Client: The target is a DUF4352 domain-containing protein from Listeria.

Target sequence: MASVSLLVGCSQASTEKQESKKETTKYEKPEVAKYEKQDANNFFLNVEKVESAKSKGDKTKVIVTMSMKNNSSETQDIGAIDFEMKAGDKTYDVDPNSIAFGQPVKAGETLKGDVTFVVPDSVKEAKVMYKPQKESLAEWTIKIQ

Starting minibinder: NEEEYERIKQYIIDNYREDLEELAEEDRENLYEMAYKFYKYYPLEWLIGFGLRRGKARARERARAQ

In silico complex, binder last:
């Protein structure tokens, strides 16, 4: 069913069953709260959305939209470079060609930003890790479609 | 490579000594490693600023917890 768009999207060059050609297929706001919110390093971290898109070669671009609330009483820095992706035994750094956020967040405020990775098409499941130093302080298992 | 890492580390030490003294050794090492890992993609000054601000905040937090 979900891969039904393989039908529509691919025949124009692939099944393009988006929302528009099928009257309101039921695409829905599906993953609003799918990922567990985590408290780490005085940040309240939430993965709001995970998207993927084909990239060059046999690669997939994975875009992880993070919400990062500073729960401390002081300004703290957080950036896309604090995140890594692990699939099997391989670790992937954030995509350097993406606009990286890396900035102070005032006490009590929330920063939203995208953390982007480029991985081989064969990677279908991975772990996004918040790892500001050598230790992973928060992790989310994601599926890559 | 090791030569490039040492060059970047030494550059940071030579130019930011007073700031580095405010950091714990662990945070200094993390700064050098992060800067080396990303210096080809981001301005080196931006990387250093990010790491110093984070390290100083951690030092203040440690002092407050005592």
């Amino acid at each position: 069913m979900a891969s039904v768009s393989l039908l529509v999207g691919c025949s124009q060059a692939s099944t393009e069953k988006q929302e528009s050609k099928k009257e309101t297929t039921k695409y829905e706001k599906p993953e609003v709260a799918k990922y567990e919110k985590q408290d780490a390093n005085n940040f309240f971290l939430n993965v709001e959305k995970v998207e993927s898109a084909k990239s060059k070669g046999d690669k997939t671009k994975v875009i992880v939209t993070m919400s990062m609330k500073n729960n401390s009483s002081e300004t703290q820095d957080i950036g896309a470079i604090d995140f890594e992706m692990k699939a099997g035994d391989k670790t992937y750094d954030v995509d350097p060609n993406s606009i990286a956020f890396g900035q102070p967040v005032k006490a009590g405020e929330t920063l939203k930003g995208d953390v982007t990775f480029v991985v081989p098409d064969s990677v279908k499941e991975a772990k996004v890790m918040y790892k500001p130093q050598k230790e992973s302080l928060a992790e989310w298992t994601i599926k890559i479609q | 490579n090791e030569e490039e890492y040492e060059r970047i580390k030494q550059y940071i030490i030579d130019n930011y000594r007073e700031d580095l003294e405010e950091l714990a050794e662990e945070d200094r090492e993390n700064l050098y490693e992060m800067a080396y890992k990303f210096y080809k993609y981001y301005p080196l000054e931006w990387l250093i600023g990010f790491g110093l601000r984070r390290g100083k905040a951690r030092a203040r937090e440690r002092a407050r917890a005592q």

Consultant: All structures and outcomes here are computed predictions, so real binding may differ.

Client: What does the binder mutation Arg60Tyr do in the first trial?

Consultant: Predicted affinity is lower. Arg60, in helix 3, forms a salt bridge with the target's Glu74. Tyrosine puts an uncharged ring there, but the variant's placement is too uncertain to show what it touches.

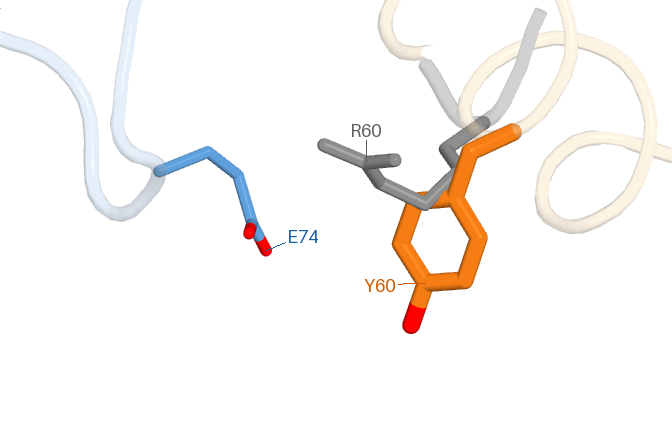
Arg60Tyr, with the old side chain in gray, the new one in orange and the target's Glu74 in blue. Each close-up shows one of several predicted models, with close polar atoms joined by dashes; a bond that most other predictions lack is treated as absent in the text.

Client: And Arg53Met, in the same helix?

Consultant: It is predicted to be very harmful. Arg53 lies against the target's Asp77 and pairs with its charge. The methionine variant has no reliable binding mode, possibly because that pairing is gone.

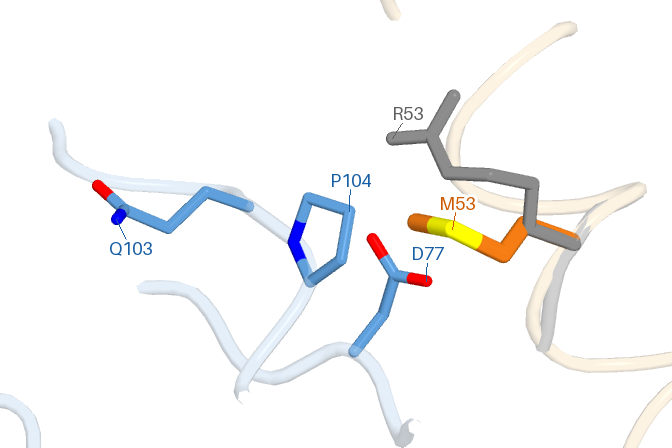
Arg53Met overlaid on the earlier design's pose, near target Asp77, Gln103 and Pro104.

Client: What about reversing a charge with Arg60Glu?

Consultant: Predicted affinity is much lower. The new contacts are uncertain, but an acid replacing the partner of the target's Glu74 would plausibly repel it.

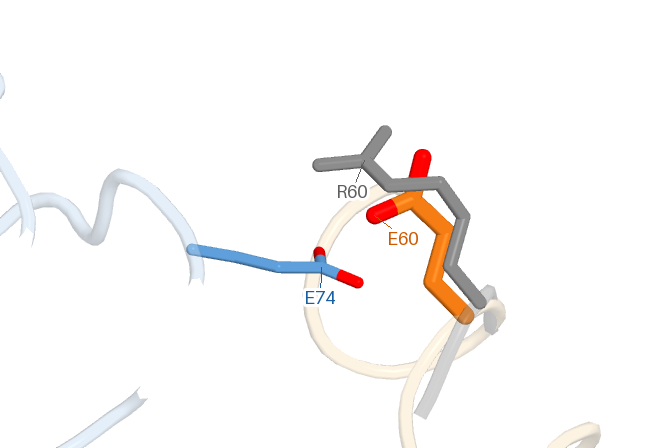
Arg60Glu overlaid on the earlier design's pose, beside target Glu74.

Client: How does Arg60His fare?

Consultant: It is predicted to be harmful. Histidine is shorter and mostly neutral, and its ring may sit poorly by the target's Glu74, though the modelled complex is too doubtful to confirm that.

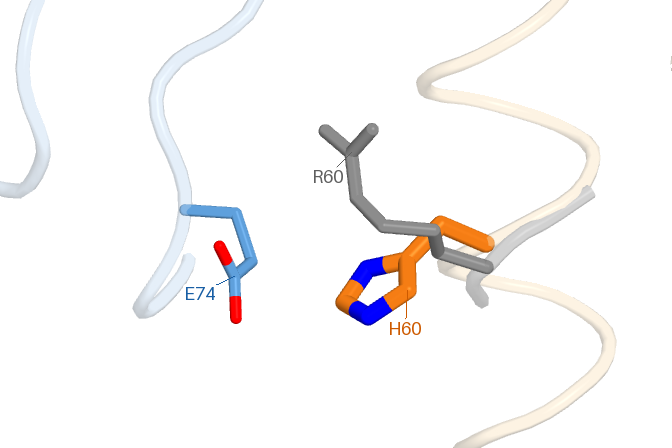
Arg60His beside target Glu74.

Client: What happens with Asn30His and Phe38Lys together, in helix 2?

Consultant: The pair lowers predicted affinity. Asn30 rests against the target's Gln133, and Phe38 against its Ile81. Lysine may be a poor neighbour for that hydrophobic residue, but the variant cannot be placed reliably, and neither mutation can be blamed alone.

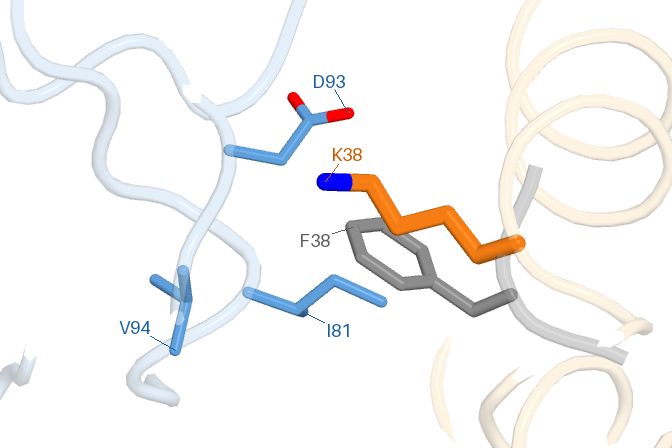
Phe38Lys near target Ile81, Asp93 and Val94.

Client: And Glu61Gln, in helix 3?

Consultant: Predicted affinity is higher. Glutamine keeps the hydrogen bond to the target's Asn42 and adds one to its Gln76, while binder Asn30 gains one to the backbone of target Pro132. An amide can both donate and accept hydrogen bonds, and shedding a negative charge probably suits this acidic surface. This design becomes the parent for the next mutation.

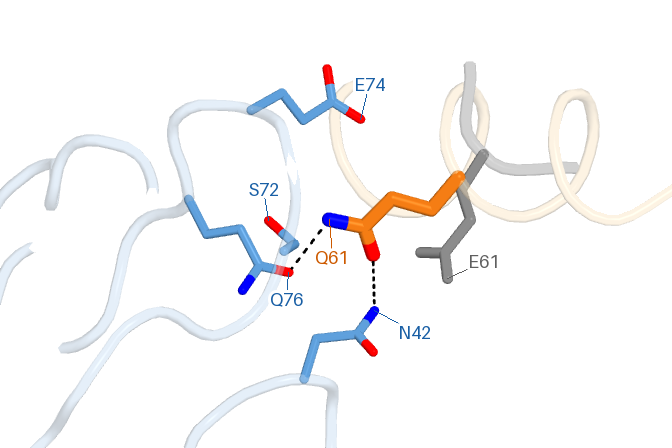
Glu61Gln among target Asn42, Ser72, Glu74 and Gln76.

Client: What does Phe38Trp do to that parent?

Consultant: It is predicted to be very harmful. Here Phe38 nestles against the target's Ile81, Asp93 and Val94. Tryptophan may be too bulky for the space, although there is no dependable structure to check.

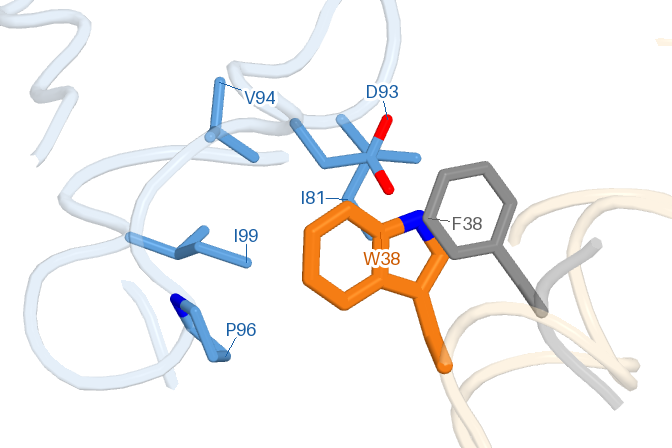
Phe38Trp near target Ile81, Asp93 and Val94.

Client: And Arg60Tyr, now with Gln61 present?

Consultant: Predicted affinity is again lower. Tyrosine still lies against the target's Glu74, but without the salt bridge, so a ring seems a poor trade here.

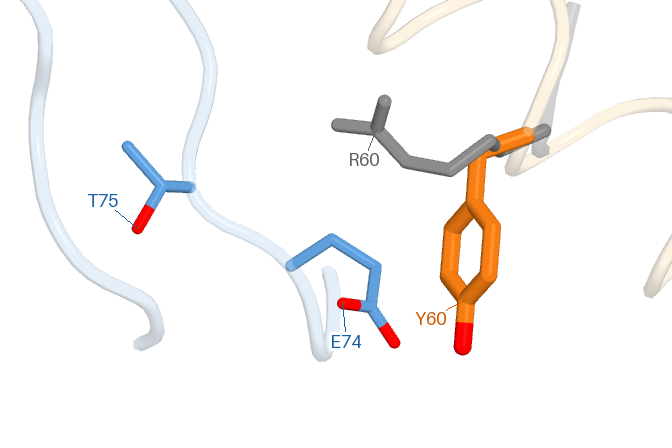
Arg60Tyr beside target Glu74 and Thr75.

Client: What about Arg53Tyr?

Consultant: This trial gives much lower predicted affinity, with no clear docking arrangement. Like methionine, tyrosine cannot reproduce arginine's salt bridge to the target's Asp77, which suggests that the charge matters.

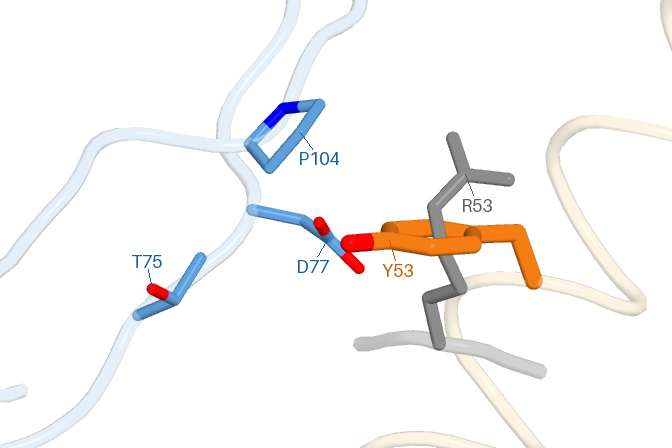
Arg53Tyr near target Thr75, Asp77 and Pro104.

Client: And Arg60Phe?

Consultant: It is predicted to be very harmful. Where arginine pairs with the target's Glu74, phenylalanine offers only a nonpolar ring. That is probably a mismatch, though its contacts remain unresolved.

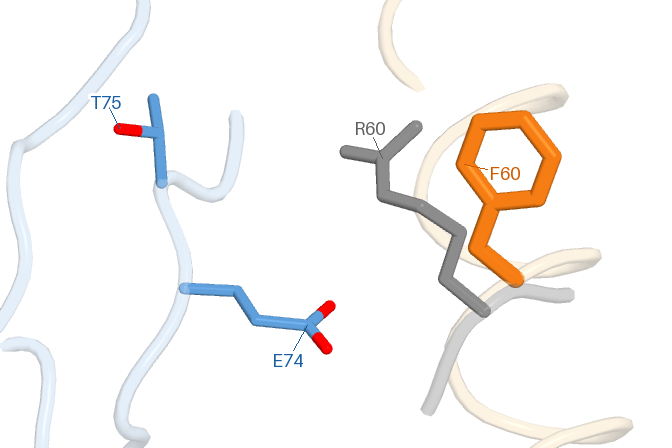
Arg60Phe beside target Glu74 and Thr75.

Client: How does Arg58Glu, also in helix 3, turn out?

Consultant: Predicted affinity is lower. Arg58 hydrogen-bonds to the target's Gln133, whereas glutamate only grazes that residue and target Asn41. The backbone of target Pro132 also loses its bond from binder Asn30 and gains one from Arg54. The lost Gln133 bond and the added negative charge may both contribute.

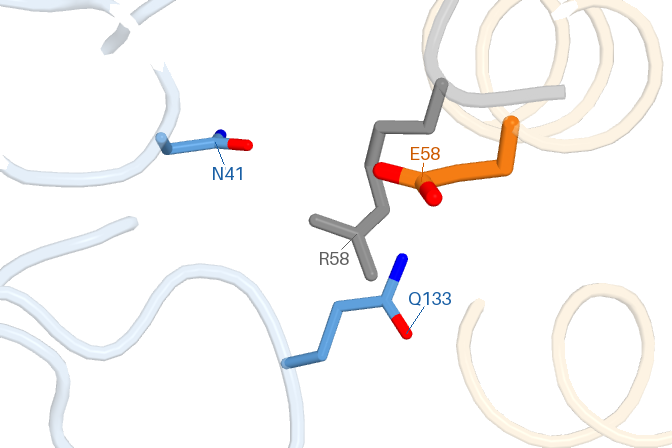
Arg58Glu near target Asn41 and Gln133.

Client: What about Arg64Lys, near the end of that helix?

Consultant: It is predicted to be harmless, with no clear gain. Lysine preserves the salt bridge to the target's Glu74, so either positive side chain seems to serve. The parent keeps arginine.

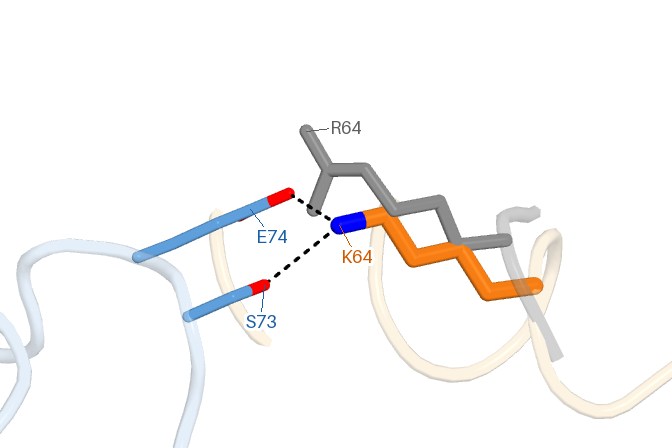
Arg64Lys beside target Ser73 and Glu74.

Client: What comes of combining Leu23Ile, in a loop, with Arg54Gln, in helix 3?

Consultant: Together they are predicted to be helpful. Position 23 has no lasting target contact before or after. Arg54 has a salt bridge to the target's Asp82 and touches its Pro132; glutamine instead hydrogen-bonds to Asp82 and to the backbone of target Asp77, which it also lies against.

Elsewhere, binder Tyr42 meets target Ile99, while binder Phe50 loses contact with target Ile81 and binder Arg58 loses its bond to target Gln133. Glutamine's bonds are a plausible cause of the gain, but this trial does not separate the mutations. Both enter the parent.

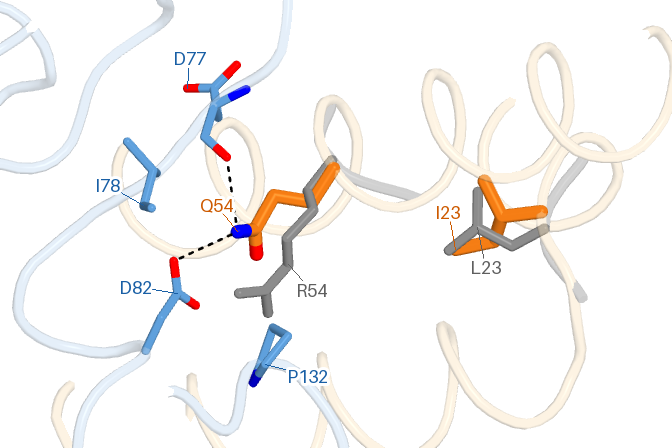
Arg54Gln and Leu23Ile, with target Asp77, Ile78, Asp82 and Pro132.

Client: And Met34Arg, in helix 2?

Consultant: Predicted affinity is much higher. Methionine only brushes the target's Ile81. Arginine presses against target Ile81 and Asp82, forms a salt bridge with Asp82, and hydrogen-bonds to the target backbone at Ile81 and Pro132. Its long stem and charged tip appear to fill an underused site rich in oxygen atoms.

Binder Phe50 also regains target Ile81, and binder Phe38 gains target Asp93, while binder Tyr42 leaves target Ile99. This is the new parent.

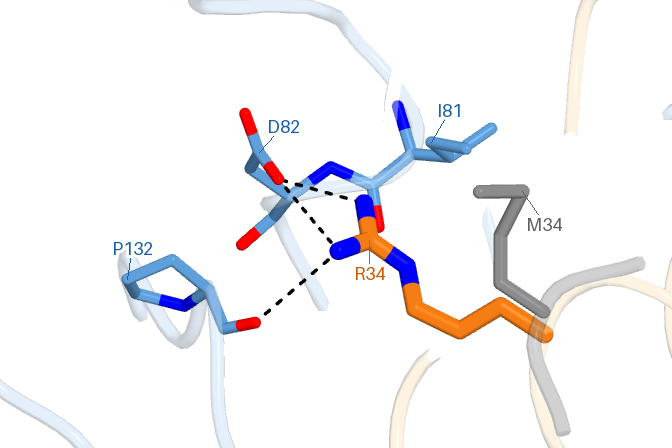
Met34Arg with target Ile81, Asp82 and Pro132.

Client: What does Gln54Ile do?

Consultant: It is predicted to be very harmful. Isoleucine hardly reaches the target's Asp77 and Asp82, and glutamine's hydrogen bonds disappear. Binder Phe38 shifts from target Asp93 to Ile99, binder Tyr42 bonds to the Ile99 backbone, and binder Glu33 gains a salt bridge to target Lys134. These apparently cannot make up for losing a polar side chain at 54.

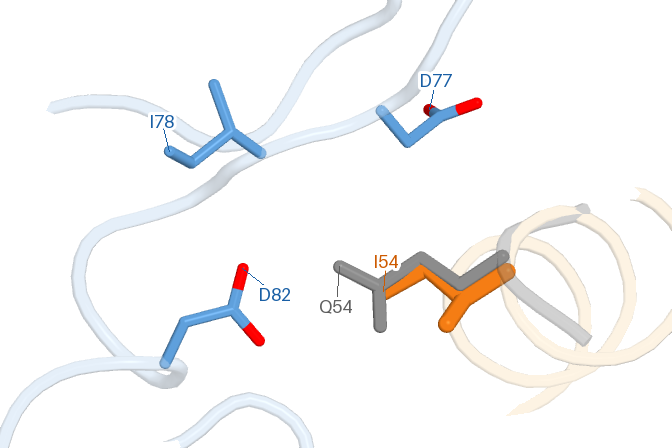
Gln54Ile near target Asp77, Ile78 and Asp82.

Client: And Lys37Tyr, in helix 2?

Consultant: Predicted affinity is lower than the parent's. Lysine lies along the target's Asp93 and forms a salt bridge with it. Tyrosine finds no stable partner, which probably explains the drop.

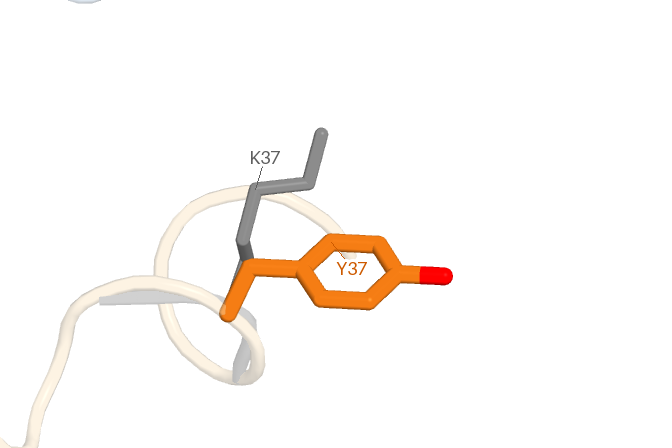
Lys37Tyr, with the old binder overlaid on the new pose.

Client: What about Tyr41Trp, in the loop after that helix?

Consultant: Predicted affinity is essentially unchanged. Either ring rests on the target's Pro96, so the larger one seems to add little. Tyr41 stays.

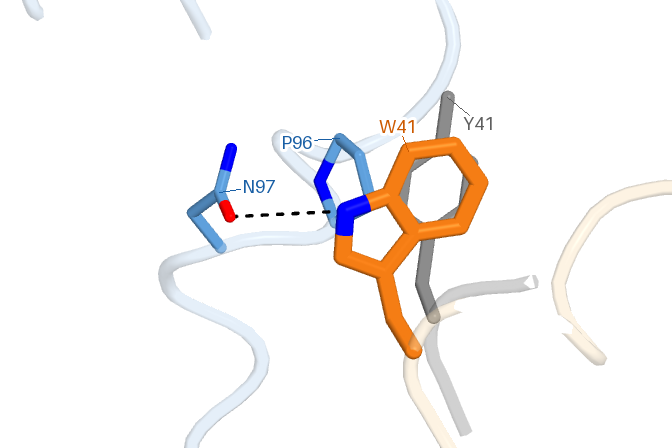
Tyr41Trp beside target Pro96 and Asn97.

Client: How does Arg60Gln fare?

Consultant: It is predicted to be harmless, even though the salt bridge to the target's Glu74 gives way to a faint contact. That bridge looks dispensable in this parent. The earlier losses at 60 may reflect the rings and the acid introduced, or the different parents. Arg60 is retained.

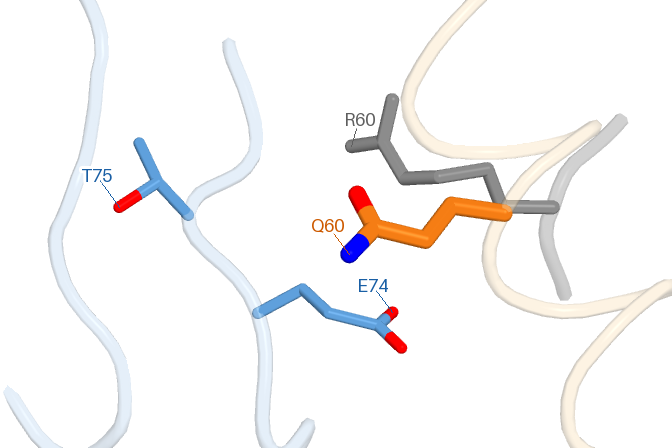
Arg60Gln beside target Glu74 and Thr75.

Client: And Phe38Tyr with the loop mutation Tyr42Trp?

Consultant: Predicted affinity stays about level. Tyr38 keeps contact with the target's Ile81 but loses its Asp93, while Trp42 keeps target Ile81 and Ala100 and adds Pro96. The mutations could each be neutral or could cancel out, and neither is carried forward.

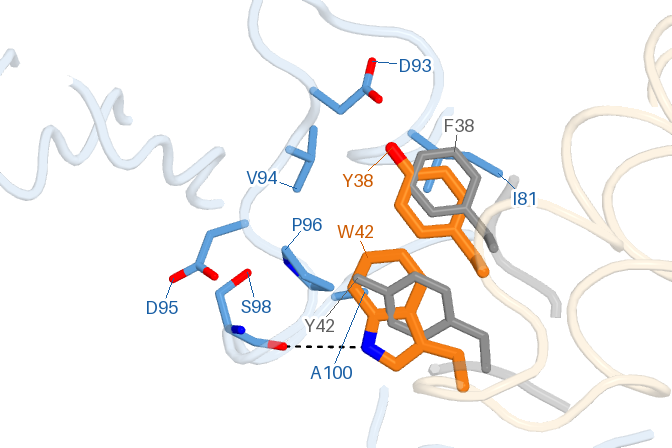
Phe38Tyr and Tyr42Trp near target Ile81, Asp93, Pro96 and Ala100.

Client: Which design is best overall?

Consultant: The parent carrying Leu23Ile, Met34Arg, Arg54Gln and Glu61Gln. Its predicted affinity is much higher than the starting design's, and its interface is modelled with confidence.

Final sequence: NEEEYERIKQYIIDNYREDLEEIAEEDRENLYERAYKFYKYYPLEWLIGFGLRQGKARARQRARAQ

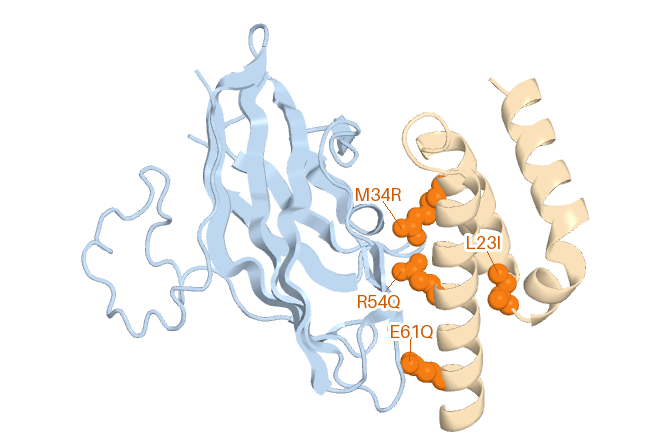
The final complex, with the target in pale blue, the binder in pale orange and the side chains that differ from the start as orange spheres.

Client: So what does this target want from a binder?

Consultant: The predictions favor aromatic side chains around the target's Ile81, with positive or neutral polar ones facing its acids. Binder Phe38, Tyr42, Trp46 and Phe50 surround Ile81, though Trp46 and Phe50 are untested by mutation. Either tyrosine or tryptophan at binder position 41 covers target Pro96.

Among the binder's polar residues, they favor Arg34 for target Asp82 and the nearby backbone, Arg53 for target Asp77, and Lys37 for target Asp93. Glutamine suits position 54, bonding to target Asp77 and Asp82, and position 61, bonding to target Gln76. There is some freedom near the target's Glu74, where binder position 64 accepts lysine and position 60, at least in the final design, accepts glutamine.

The predictions argue against acids at binder positions 58, 60 and 61, rings at 37, 53 and 60, hydrophobic replacements at 53 and 54, and tryptophan at 38.